# Nanobody variants against a single-stranded DNA-binding protein

The target is single-stranded DNA-binding protein from Pseudomonadota.

Target sequence: MRFNQTIQVVGMKASKGTLENGTAYDSTKVYALIDLDTSKGNAKGASATEFNLGTAAEFEAYKHLPFPFVADVEMEMVSNGKTMKTVMHKLTPKAVAGGSKSAAAT

Starting nanobody sequence: EVQLVESGGGLVQPGRSLTLSCAASGFVFGIIARGWYRQAPGKQRELVAAILLNNISYADSVKGRFTISRDNAKNSIYLQMNSLRPEDTALYYCAAEVYYRGEQNNYWGQGTQVTVSS

All structures and binding outcomes here are computed, not measured.

## CDR2 and the target's N-terminal strand

The first variant is L53S, with residues numbered sequentially along each chain. The binder's L53 sits in CDR2, against target F3, Q5 and I34. When you put serine there, predicted affinity falls far below that of the starting design. The variant cannot be placed reliably on the target, but serine is probably too small and polar to cover this largely nonpolar patch.

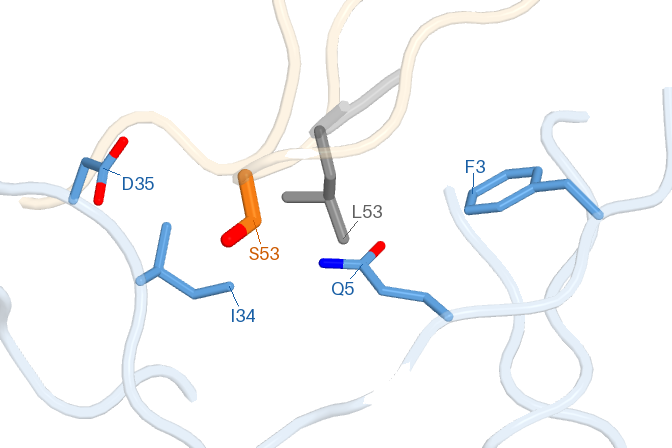
L53S beside target F3, Q5 and I34, with the old side chain gray, the new one orange and target residues blue. These views use one predicted model apiece and draw its polar contacts as dashes; only those that persist from model to model count as bonds in the text.

S57D changes a CDR2 serine that rests against target M1. Here the call is that predicted binding is flat, so the starting design remains the incumbent. Aspartate keeps the M1 contact and finds no new partner, which suggests that its charge is tolerated but unused.

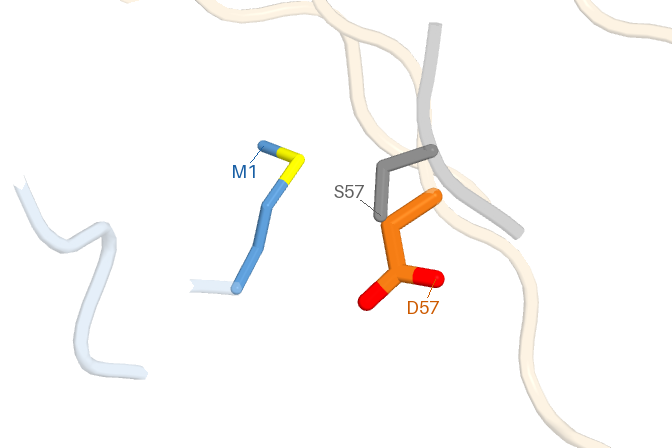
S57D next to target M1.

S57P replaces the same serine beside target M1. What is modeled in this case appears to impair binding. No dependable complex emerges; proline restricts the backbone and removes its amide hydrogen, either of which could distort this end of CDR2.

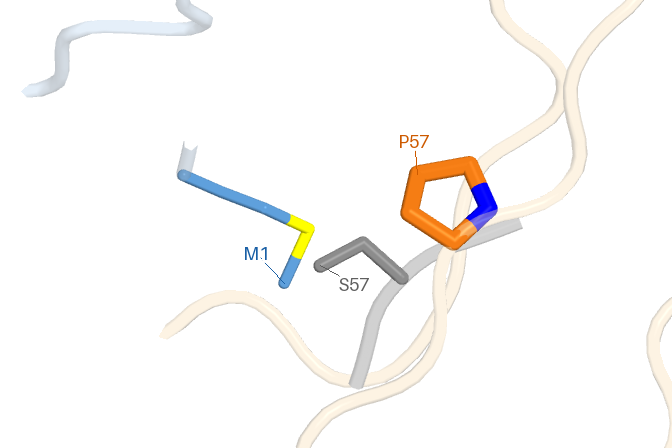
S57P with target M1 alongside.

## CDR1 and CDR3 along the target's E50 and M84 strands

A33L enlarges a CDR1 alanine that only grazes target M84. With leucine, the nanobody likely ranks below the incumbent as a binder. Its placement is uncertain, though a reasonable inference is that the larger side chain has too little room.

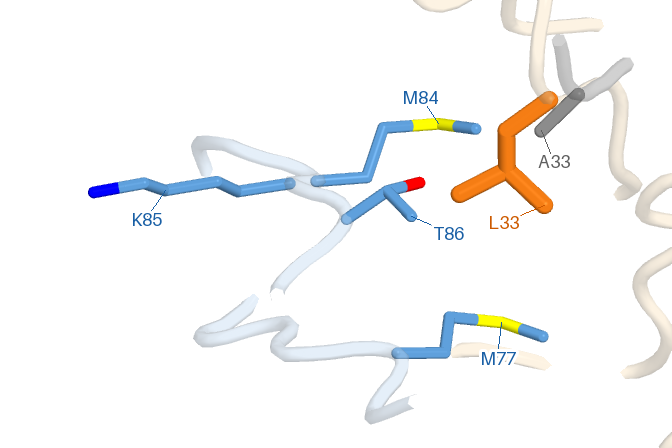
A33L near target M77, M84, K85 and T86.

Y99K puts lysine in place of a CDR3 tyrosine that lies against target E50. Note that this is expected to weaken the complex. One might imagine a salt bridge to the glutamate, but there is no trustworthy pose to support it. The broad ring may provide packing that a flexible lysine cannot.

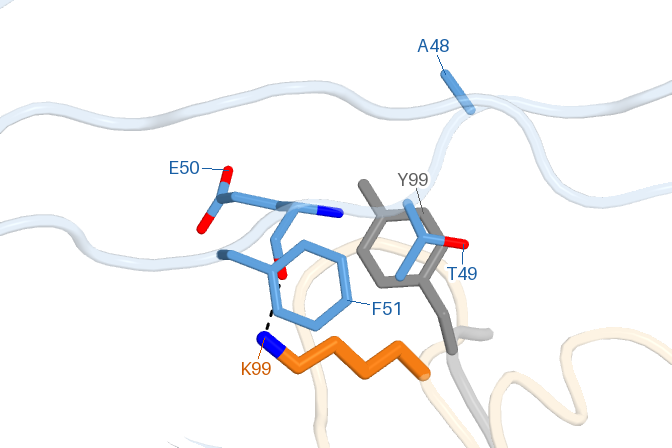
Y99K beside the target stretch from A48 to F51.

N106S shortens a CDR3 asparagine that contacts target T83 and M84 and hydrogen-bonds to the M84 backbone. When you put serine here, predicted affinity falls. The binding geometry is unresolved, but the shorter side chain plausibly cannot reach that backbone.

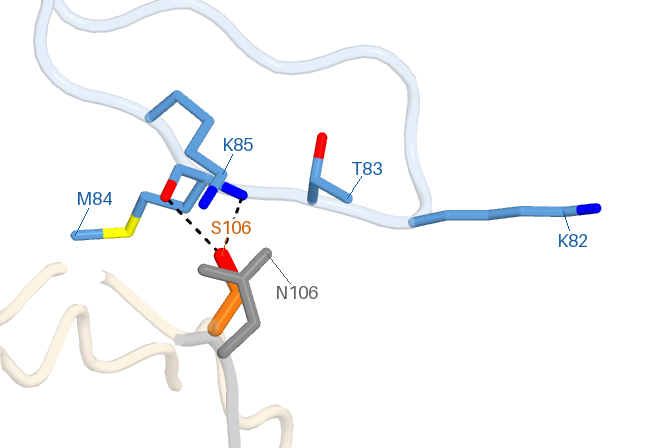
N106S beside target K82, T83, M84 and K85.

Q104W replaces a CDR3 glutamine that only brushes target E50, K85 and T86. The call is that predicted binding is up, and this variant becomes the incumbent. Tryptophan lies against target T49 and F51 and hydrogen-bonds to the E50 backbone. An indole seems well suited to this strand, offering both a wide packing face and an NH donor.

The interface also shifts elsewhere. Binder A33, L47 and L52 gain contacts with target M77, M1 and M75, respectively. Binder I32 leaves target T86, binder N55 leaves target F3, and binder Y37 loses its hydrogen bond to target S79, so the benefit may not be purely local.

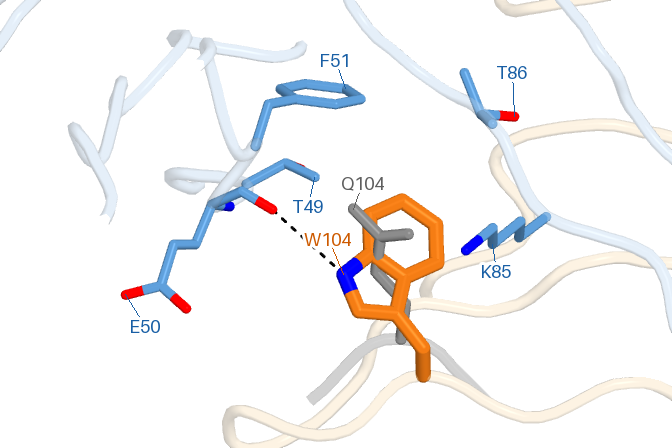
Q104W among target T49, E50, F51, K85 and T86.

## CDR2 around target F3 and Q5

N54T, made with Q104W carried forward, changes a CDR2 residue in marginal contact with target Q5. With threonine, the nanobody likely ranks below the incumbent. The Q5 contact stays marginal, and binder N55 gains a hydrogen bond to the backbone of target N4. These contacts do not explain the decline.

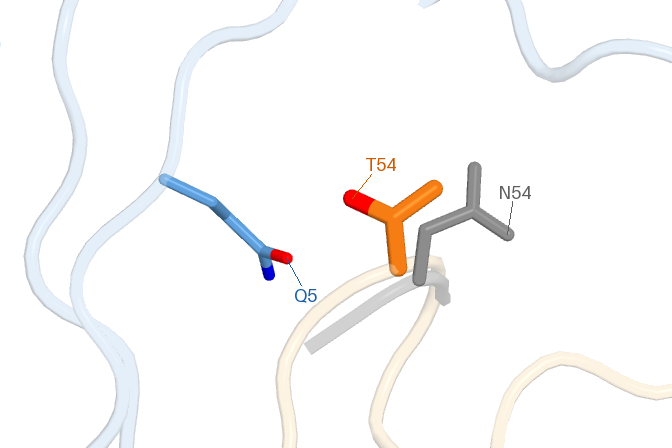
N54T next to target Q5.

L52H alters a CDR2 leucine nestled among target F3, M75, M77 and T86. This substitution is expected to weaken the complex greatly. The prediction settles on no clear arrangement, but burying histidine's polar nitrogens among methionines and a phenylalanine would probably be costly.

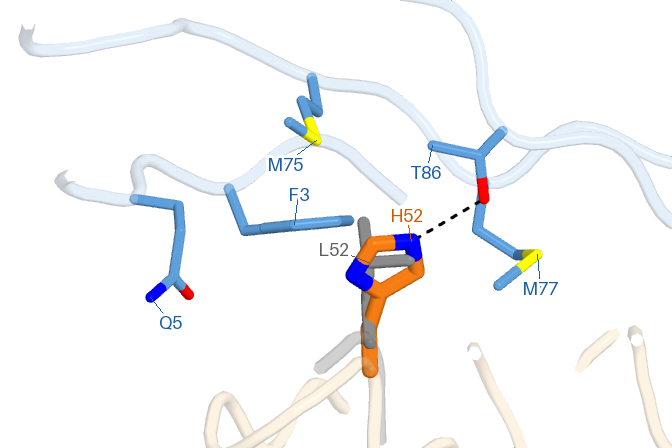
L52H amid target F3, Q5, M75, M77 and T86.

S57V replaces a serine that, in this incumbent, touches target M1 and F3 and hydrogen-bonds to the R2 backbone. When you put valine there, predicted affinity falls sharply. Valine retains only M1, while binder A33, L52 and A95 lose their respective contacts with target M77, M75 and M84. Such scattered losses suggest that branching close to the backbone changes how the whole binder sits.

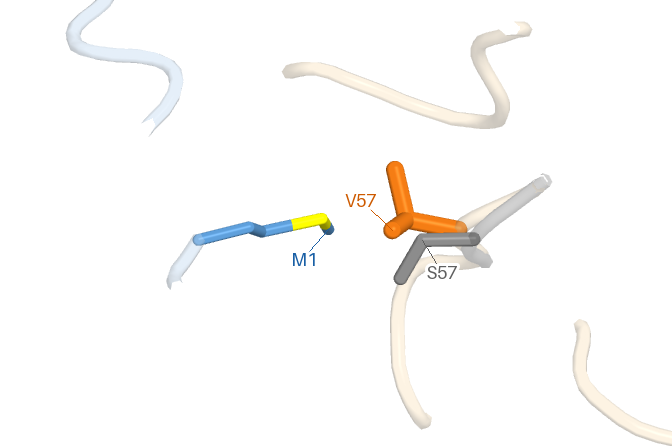
S57V near target M1, with the old binder laid onto the new pose.

## CDR1 and the target's K40 loop

V28I adds a carbon to a CDR1 residue with no consistent target contact. The computed call is that binding is flat, and the incumbent stays. Isoleucine reaches target K40, while binder N55 trades its hydrogen bond to target Q5 for one to the N4 backbone. A peripheral touch on a flexible lysine probably adds little.

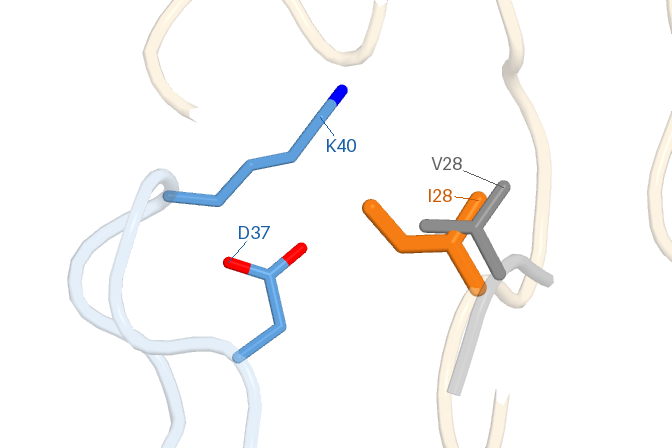
V28I near target D37 and K40.

## The CDR2 turn and the strands opposite

L53G removes the binder side chain now lying against target Q5 and I34. What is modeled here appears to impair binding severely, and no reliable pose results. Glycine may loosen the loop, but since serine also fares badly, loss of leucine's nonpolar bulk is the simpler shared explanation.

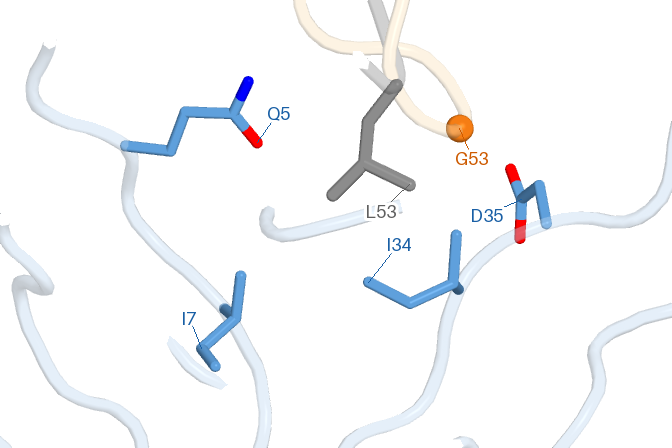
L53G beside target Q5, I7, I34 and D35.

L52K introduces a charge where leucine meets target F3, M75, M77 and T86. With lysine, the nanobody likely ranks far below the incumbent. Its contacts cannot be assigned with confidence. Taken with histidine, the result suggests that this hydrophobic site offers little compensation for stripping water from a polar group.

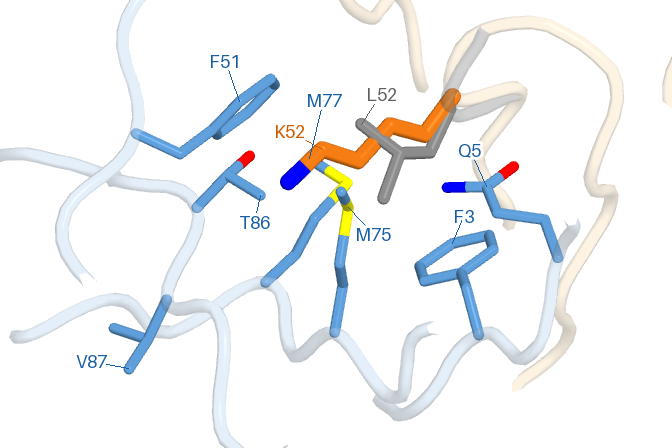
L52K laid onto the earlier design's pose, near target F3, M75, M77 and T86.

N54Y puts an aromatic ring at the binder position that skims target Q5. Note that this is expected to leave the strength of the complex about unchanged, so it is not kept. The backbones of binder Y54 and L52 now hydrogen-bond to target Q5, and binder L53 reaches target M75. Binder N55 switches its hydrogen bond from target Q5 to the N4 backbone. Since a large tyrosine is tolerated, threonine's problem may be its branching next to the backbone of the turn.

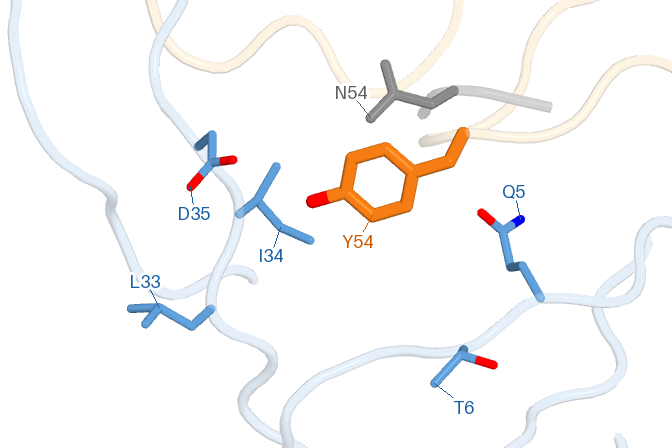
N54Y near target Q5, T6, L33, I34 and D35.

## CDR3 and CDR1 at the edges of the site

N106F replaces the binder asparagine that contacts target M84 and hydrogen-bonds to its backbone. When you put phenylalanine in, predicted affinity falls. The ring lies against target T83 and M84, but the hydrogen bond is gone. Together with the serine result, this suggests a need for a polar group with the proper reach.

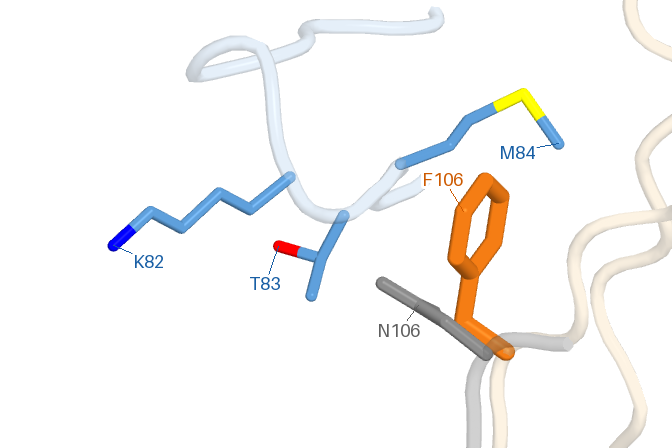
N106F beside target K82, T83 and M84.

F29Y adds a hydroxyl to a CDR1 ring that, in the incumbent, rests on target N42 and A43. Here the call is that predicted binding is flat, and phenylalanine stays. Tyrosine hydrogen-bonds to target N42, but binder W108 loses its bond to the backbone of target K82. Binder N55 again exchanges target Q5 for the N4 backbone. The gains and losses may simply cancel.

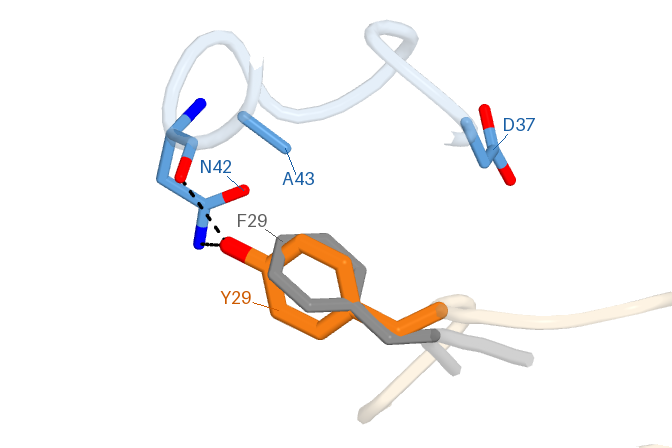
F29Y near target D37, N42 and A43.

## CDR2 along target M1 to Q5

N55S shortens a CDR2 asparagine that touches and hydrogen-bonds to target Q5. What is modeled in this case appears to enhance binding, and N55S joins Q104W in the incumbent. Serine contacts target F3 and Q5 and hydrogen-bonds to the N4 backbone, while the backbones of binder L52 and N54 bond to target Q5.

The smaller residue may let the turn sit more snugly against the strand. Similar hydrogen bonds appear with N54Y without a benefit, however, so they are unlikely to be the whole explanation.

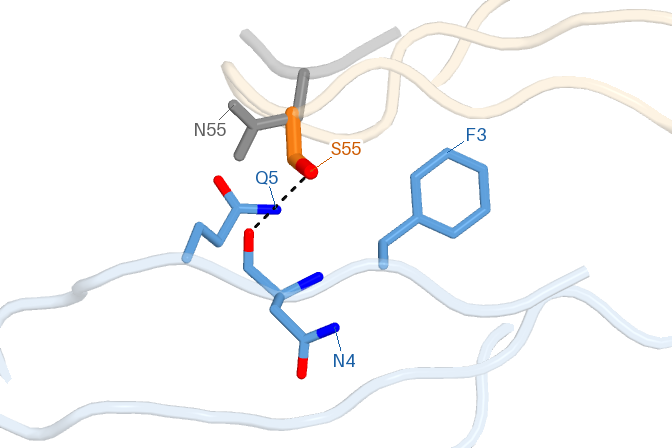
N55S beside target F3, N4 and Q5.

S57G removes the side chain of the binder serine that contacts target M1 and F3 and bonds to the R2 backbone. With glycine, the nanobody likely ranks alongside the incumbent, which is retained. Only faint contacts with target M1 and F3 remain. The R2 bond therefore seems dispensable, and the penalties for valine and proline more plausibly come from their shapes and backbone preferences.

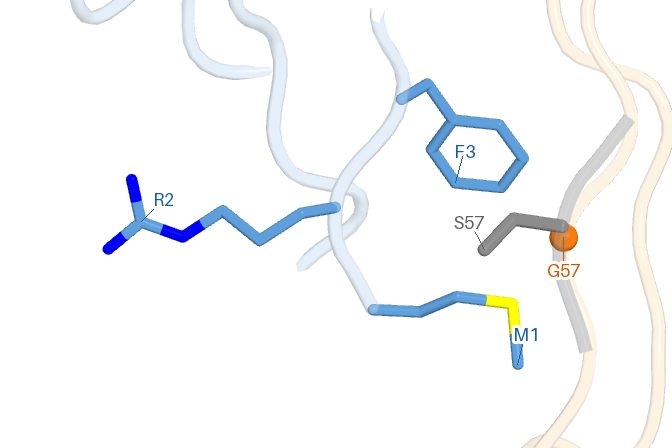
S57G beside target M1, R2 and F3.

## The interface as a whole

The best design of the series is N55S/Q104W. Its predicted binding ranks far above that of the start, with moderate confidence in the modeled interface.

Final sequence: EVQLVESGGGLVQPGRSLTLSCAASGFVFGIIARGWYRQAPGKQRELVAAILLNSISYADSVKGRFTISRDNAKNSIYLQMNSLRPEDTALYYCAAEVYYRGEWNNYWGQGTQVTVSS

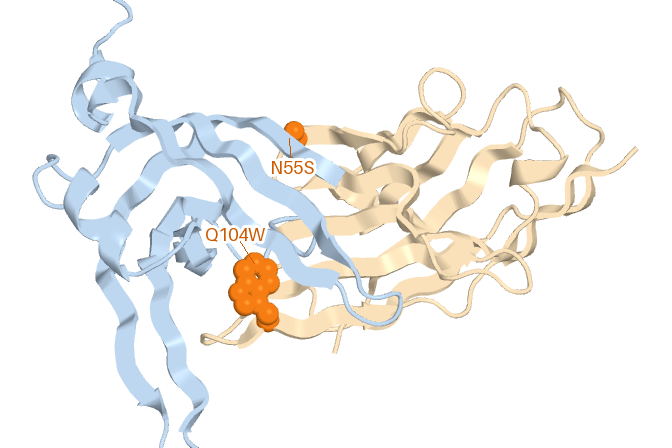
The final complex, with the target pale blue, the binder pale orange and the substituted side chains S55 and W104 as orange spheres.

The predictions favor a hydrophobic center in CDR2, with binder L52 against target F3, M75, M77 and T86, and binder L53 against target Q5 and I34. Beside them, they prefer a small polar serine at binder position 55, close to the N-terminal strand.

In CDR3, they favor aromatic side chains at binder positions 99 and 104, covering target T49 to F51, and an asparagine at 106 that can bond to the backbone of target M84. Binder E97 hydrogen-bonds to target T86, and framework residues Y37, R45, L47 and W108 extend the interface, though no variant tests these positions.

The predictions argue against polar or charged groups at binder position 52, truncation at 53, leucine's bulk at 33, lysine at 99, and serine or phenylalanine at 106. They also disfavor threonine at 54 and valine or proline at 57, although both positions accept other residues. Conservative changes at binder positions 28 and 29 add peripheral interactions without improving predicted binding.